User: The target is a DUF488 domain-containing protein from the Terrabacteria group: MPIRMKRIYEEKTVDGVRILVDRLWPRGISKENAALDFWPKELTPSTELRKAYHEEVLSYEEFQSSYWEELKRIPLQEDLMEKWRGLLKEKDLILLSSVKDLEKSHVPVLKRFLEMRLGETQKD

The starting design is a 76-residue minibinder: NKKEEKKAALLVNLLGFQFVQKNFGITGPEAAFNAALAIAEAAGSAETMRLLQLGFKYVMEEEEEEEKEEEEEQQQ

The predicted pose of the binder on its target:
Amino acid sequence: MPIRMKRIYEEKTVDGVRILVDRLWPRGISKENAALDFWPKELTPSTELRKAYHEEVLSYEEFQSSYWEELKRIPLQEDLMEKWRGLLKEKDLILLSSVKDLEKSHVPVLKRFLEMRLGETQKD
Amino acid sequence: NKKEEKKAALLVNLLGFQFVQKNFGITGPEAAFNAALAIAEAAGSAETMRLLQLGFKYVMEEEEEEEKEEEEEQQQ
Repeated sequence: MPIRMKRIYEEKTVDGVRILVDRLWPRGISKENAALDFWPKELTPSTELRKAYHEEVLSYEEFQSSYWEELKRIPLQEDLMEKWRGLLKEKDLILLSSVKDLEKSHVPVLKRFLEMRLGETQKD
Repeated sequence: NKKEEKKAALLVNLLGFQFVQKNFGITGPEAAFNAALAIAEAAGSAETMRLLQLGFKYVMEEEEEEEKEEEEEQQQ
């Protein structure tokens, strides 16, 4: 519940910490309209992994497992996690992506990873 | 065929990247490629070396495209 996923093209109707979780800036959206609070490119999947998934070398299940392992190995994320843990006391974290199908993307994996790291359990 | 070869090259490159990242903590694409290539060379596998080189080419092409897109956005 406190960590949500949305397409960045959806209307901004909920207050929350806006976090872009894509490596590339979304086409057609100005910095003003995006109103991002964070753009943590270091949490996105590696180019090797993205290319392999895009070219259908991996199933979605294999992509999910590989990305989870990449996330576990990212160094120096403790400062960011502490900051986001503090922000969660007041606001939801909103994970934004331009991907067409959020459910078949990297975003659900990152959401579950953040739920683990921030110590919060979500009911969905 | 060329499509199947591309998939094989991407898989071999990904597995090499994952192996060196897990076992040696190497994170950059070029550094990971060089480490994986050295391992394949020591094992005497010319086919693995070939596929790693081809897969790395595809990865670097993708990163070049992403860098161009970032530069265009930042210049706006």

How does it sit on the target?

Advisor: It uses two helices. On helix 1, Leu10, Leu11 and Leu14 cover a patch including the target's Leu49, Val57 and Leu58. On helix 3, Val59 rests against target Thr47 and Glu48, while glutamates pair with target Arg23, Lys41, Arg50 and Lys51. Every structure and binding outcome here is computed, not measured.

User: What does K3R do in the first trial?

Advisor: Predicted binding is essentially unchanged. Binder Lys3 has no stable contact, whereas arginine forms salt bridges with target Glu55 and Glu56 and a hydrogen bond to the Glu55 backbone. These bring no evident benefit, so the starting design remains the current lead.

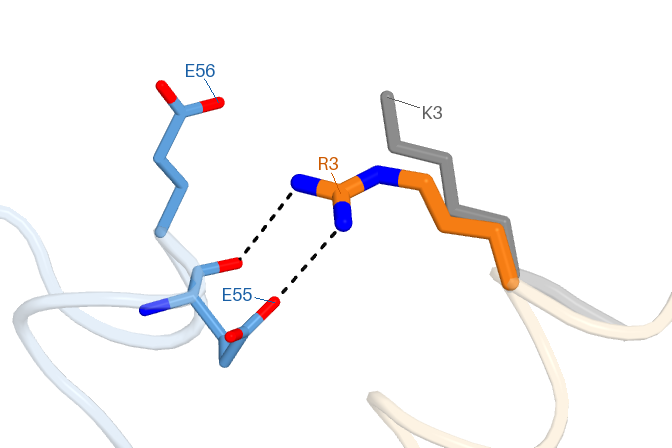
K3R beside target Glu55 and Glu56, with the old side chain gray, the new one orange and target residues blue. Each close-up shows one of several predicted models, with close polar atoms joined by dashes; only those that persist from model to model count as bonds in the text.

User: What about N13T with E73Q?

Advisor: Predicted binding is greatly improved, and this becomes the current lead. Binder Glu73 only grazes target Trp25, but glutamine lies against it and hydrogen-bonds to its backbone, plausibly because an amide can donate a hydrogen bond. Thr13 gives up asparagine's faint contact with target Glu48. Elsewhere, binder Glu70 gains target Leu24 and binder Phe17 leaves target Ser46. Neither replacement can be credited alone.

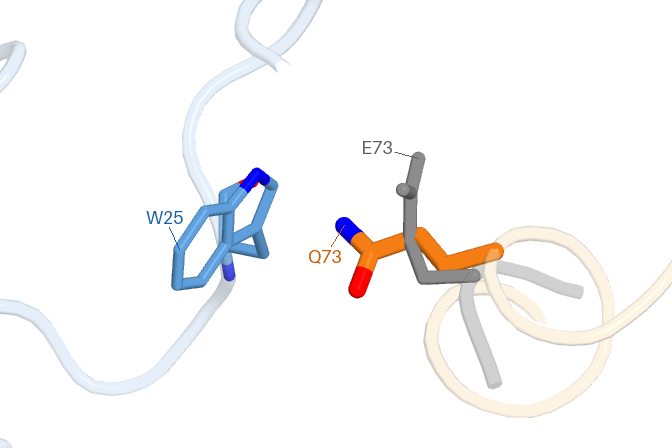
E73Q beside target Trp25.

User: And F17R?

Advisor: It comes out behind in the prediction. Arginine keeps phenylalanine's contact with target Glu48 and adds a salt bridge. However, binder Leu10 loses target Val57 and binder Gln73 loses its hydrogen bond, which may outweigh the new pairing.

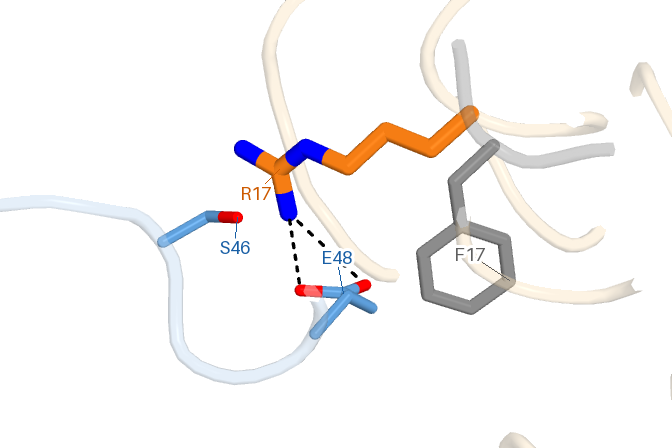
F17R beside target Ser46 and Glu48.

User: And F17R together with Q73V?

Advisor: Predicted affinity falls. Arg17 again pairs with target Glu48, while Val73 touches target Trp25 but has no side-chain group for hydrogen bonding. Binder Leu10 and Glu70 lose target Val57 and Leu24, respectively. Since F17R is unfavorable alone, valine's share is unclear.

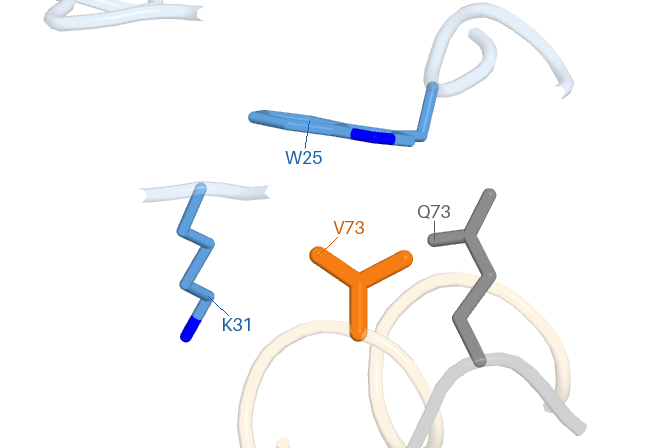
Q73V beside target Trp25 and Lys31.

User: How does E63Q fare?

Advisor: It is about level with the current lead in the prediction and is not kept. Binder Glu63 hydrogen-bonds to target Thr47, which glutamine only brushes, so that bond seems dispensable.

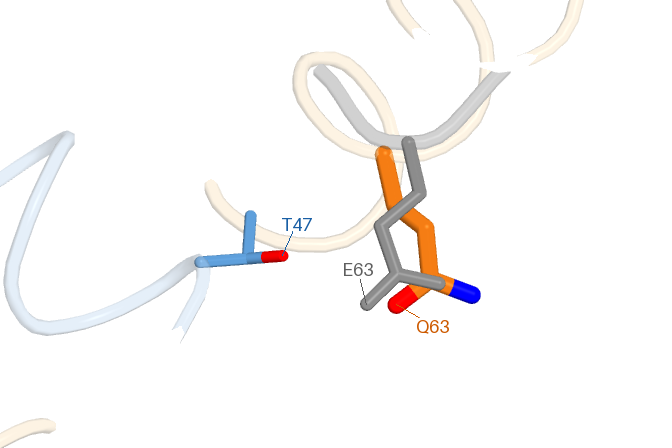
E63Q beside target Thr47.

User: What about Q18Y with E70D?

Advisor: Predicted binding is sharply reduced. Tyr18 trades glutamine's hydrogen bond to target Ser66 for contact with target Arg73. The shorter Asp70 keeps the salt bridge to target Lys41 but loses Arg23 and Leu24. Either replacement could be responsible.

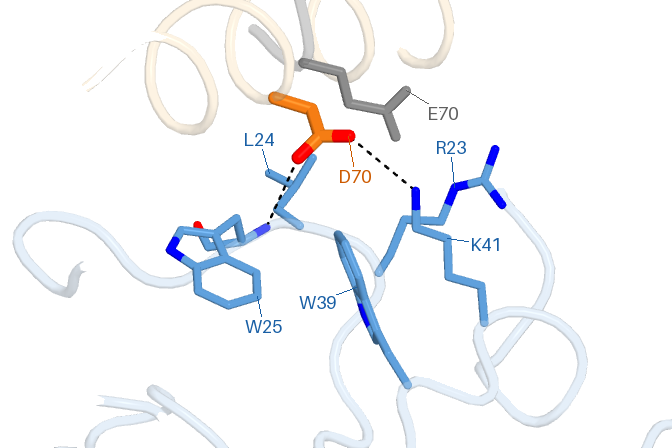
E70D among target Arg23, Leu24, Trp25, Trp39 and Lys41.

User: And V59A with Q73E?

Advisor: This design is predicted to bind far more weakly. In the current lead, Val59 sits against target Thr47 and Glu48, and Gln73 holds target Trp25. The variant cannot be placed reliably, so its contacts offer no explanation.

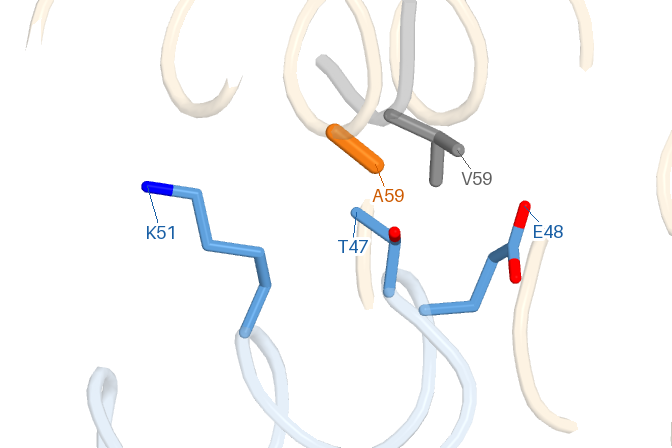
V59A with target Thr47, Glu48 and Lys51.

User: What does L14Y do?

Advisor: Predicted affinity falls steeply. Tyrosine retains leucine's contacts with target Glu48, Leu49 and Leu58 and hydrogen-bonds to target Ser66, while binder Gln18 loses its own bond to that serine. The ring may be too bulky for this site.

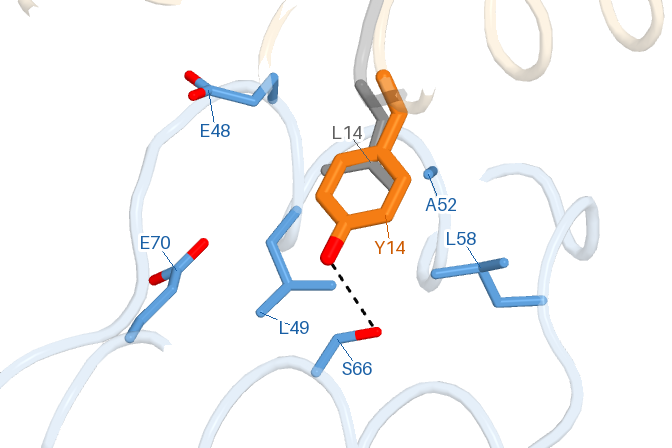
L14Y among target Glu48, Leu49, Ala52, Leu58, Ser66 and Glu70.

User: And E65K?

Advisor: It is predicted to bind more tightly, and joins N13T and E73Q in the current lead. The contacts do not explain why: binder Glu65 has no stable partner, lysine sits near the similarly charged target Lys51, and binder Glu70 loses target Leu24. Lysine might ease repulsion within the glutamate-rich helix 3.

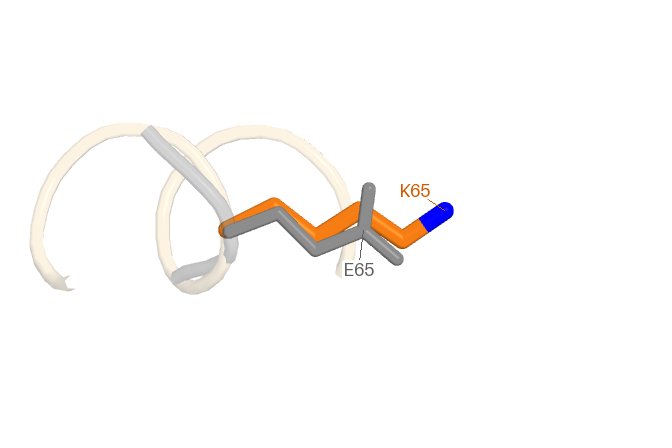
E65K, with no target residue near enough to be drawn.

User: How about Q18D with Q73E?

Advisor: Predicted binding is reduced. Asp18 exchanges the hydrogen bond to target Ser66 for a salt bridge with target Arg73. Binder Glu73 loses the backbone bond to target Trp25 and only skims that residue and Arg27. Either lost bond may matter.

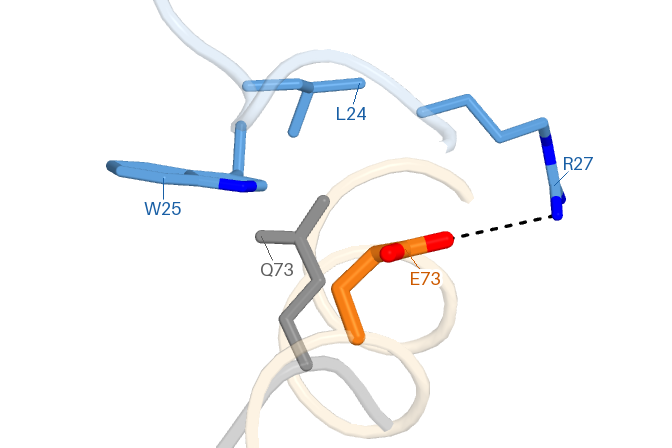
Q73E beside target Leu24, Trp25 and Arg27.

User: What does K3R do on the current lead?

Advisor: The prediction hardly moves, so Lys3 stays. Unlike lysine, arginine again engages target Glu55 and Glu56. Such pairings may gain little because the charges are already well solvated by water.

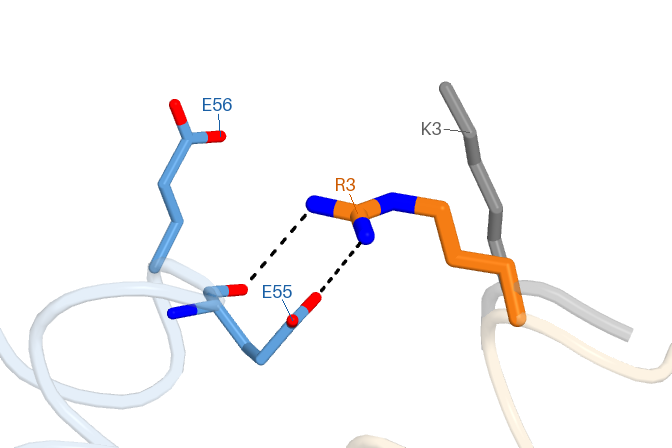
K3R beside target Glu55 and Glu56.

User: And V59A with Q73E on this lead?

Advisor: The pair comes out far behind in the prediction. Ala59 keeps target Glu48 but loses Thr47. Binder Glu73 leaves target Trp25 for a salt bridge with Arg27, and binder Glu70 loses its bridge to target Arg23. This trial cannot separate the two replacements.

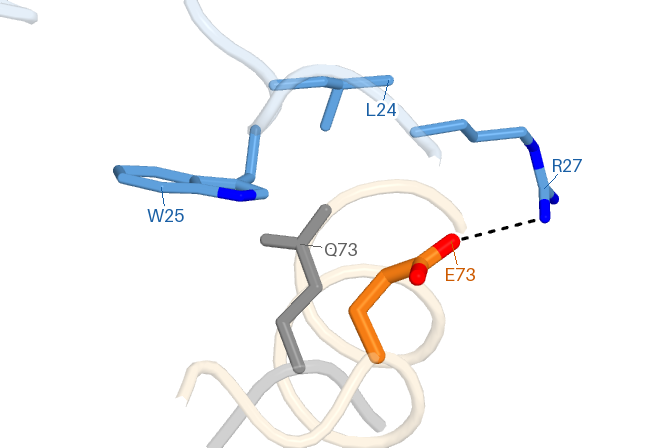
Q73E beside target Leu24, Trp25 and Arg27.

User: What about L11F with L14F?

Advisor: Predicted binding is greatly reduced. Phe11 touches target Val57 as leucine does, while Phe14 keeps target Leu49 and Leu58 but shifts from Glu48 to Ser66. Together with L14Y, this suggests that rings fit poorly at position 14, though Phe11 may contribute.

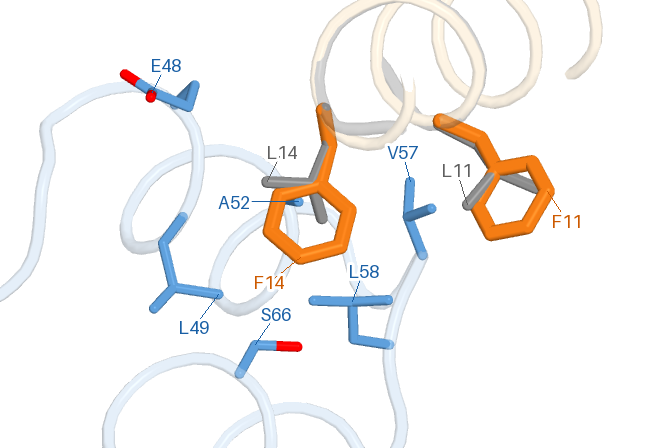
L14F and L11F among target Glu48, Leu49, Ala52, Val57, Leu58 and Ser66.

User: And V59A alone?

Advisor: Predicted affinity falls sharply. Alanine still touches target Glu48 but no longer reaches Thr47. This replacement is enough for a large loss, probably because valine's two methyl groups fill space against the target helix.

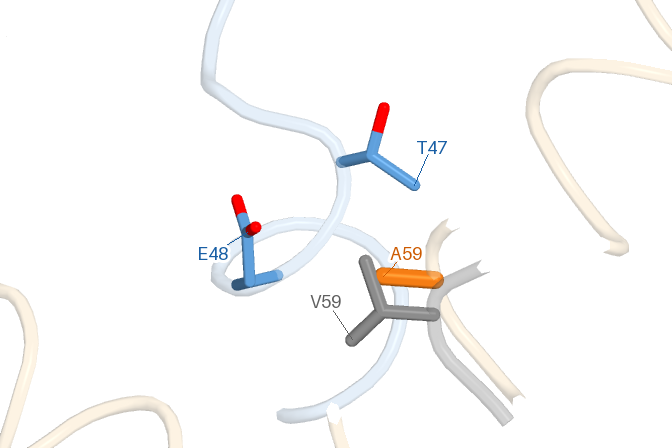
V59A beside target Thr47 and Glu48.

User: How does F17I fare?

Advisor: Predicted binding is about the same, and Phe17 stays. Both side chains lie against target Glu48, suggesting that a nonpolar residue can serve here without a ring.

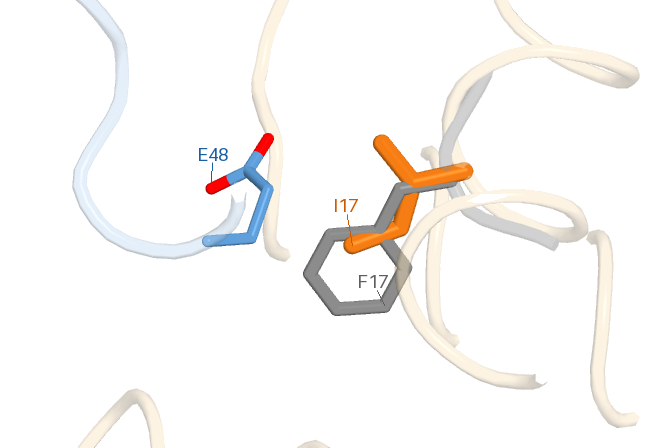
F17I beside target Glu48.

User: What about V59N with E63T?

Advisor: The design is predicted to bind much more weakly. Polar Asn59 keeps target Glu48 but loses Thr47, and Thr63 loses glutamate's hydrogen bond to that same threonine. The V59A and E63Q trials point toward position 59 as the cause, without proving it.

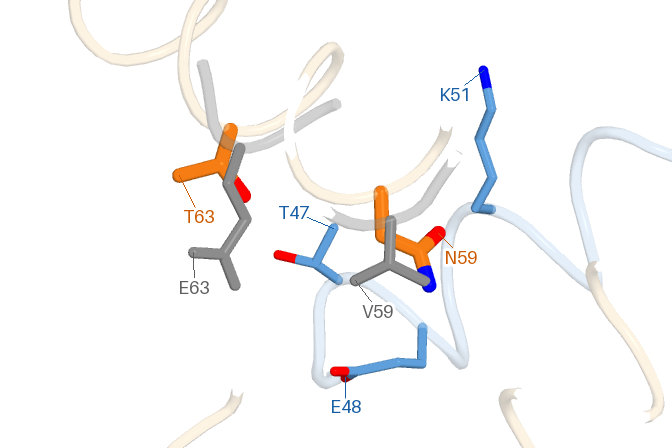
V59N and E63T beside target Thr47, Glu48 and Lys51.

User: And K7M with Q73M?

Advisor: Predicted affinity holds roughly steady, and neither is kept. Met7 rests on target Val57 as lysine does. Met73 lies against target Trp25 without the backbone bond, so good packing may substitute for it, unless the two replacements offset each other.

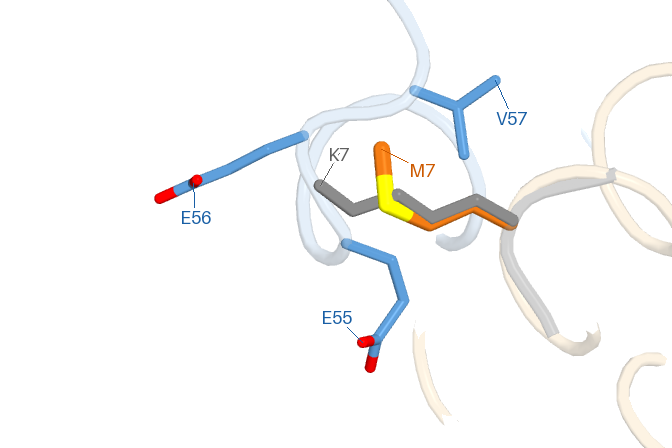
K7M beside target Glu55, Glu56 and Val57.

User: What does K22R do?

Advisor: It leaves predicted binding essentially unchanged, so Lys22 stays. Arginine also lies against target Arg73, bringing like charges close, while binder Glu70 regains target Leu24.

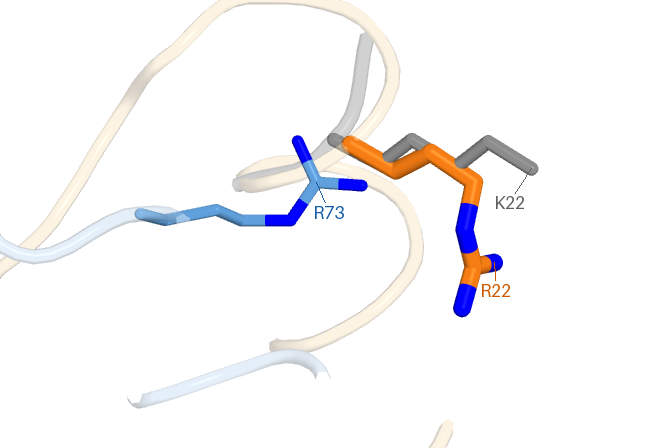
K22R beside target Arg73.

User: And K22Q with K57E?

Advisor: The prediction is about even, and the current lead stands. Gln22 keeps the contact with target Arg73, suggesting that charge matters little there. Binder position 57 has no stable contact before or after, and binder Glu70 again picks up target Leu24.

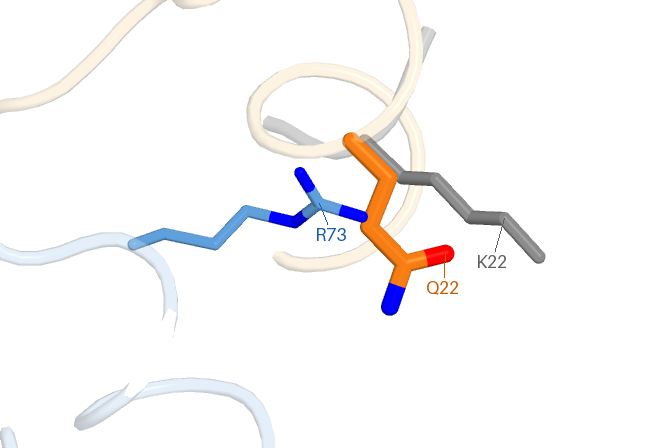
K22Q beside target Arg73.

User: Which design is best overall?

Advisor: The one carrying N13T, E65K and E73Q: NKKEEKKAALLVTLLGFQFVQKNFGITGPEAAFNAALAIAEAAGSAETMRLLQLGFKYVMEEEEKEEKEEEEQQQQ

It is predicted to bind far more tightly than the start, and its interface is modelled with confidence.

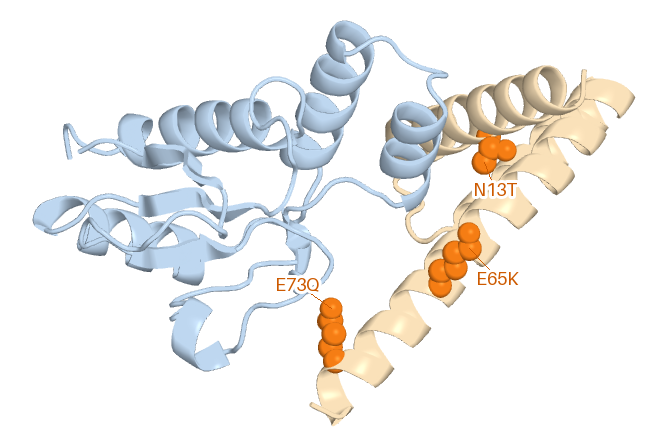
The final complex, with the target pale blue, the binder pale orange and side chains that differ from the start as orange spheres.

User: What does this target want from a binder?

Advisor: The predictions favor nonpolar side chains of a suitable size at two binder positions: leucine at 14, against target Glu48, Leu49 and Leu58, and valine at 59, against target Thr47 and Glu48. They argue against a ring at 14, and against a smaller or, less certainly, polar residue at 59.

With evidence only from paired replacements, they also favor a long, neutral side chain such as glutamine or methionine over glutamate at 73, facing target Trp25. The same caution applies to keeping glutamine at 18 for target Ser66 and glutamate at 70 for target Arg23 and Lys41.

Lysine is preferred to glutamate at binder position 65, and phenylalanine or isoleucine to arginine at 17, while positions 3, 7, 22 and 63 tolerate some change. A new salt bridge is not enough reason to keep a replacement, as those introduced at 3, 17, 18 and 73 come with no gain in predicted binding.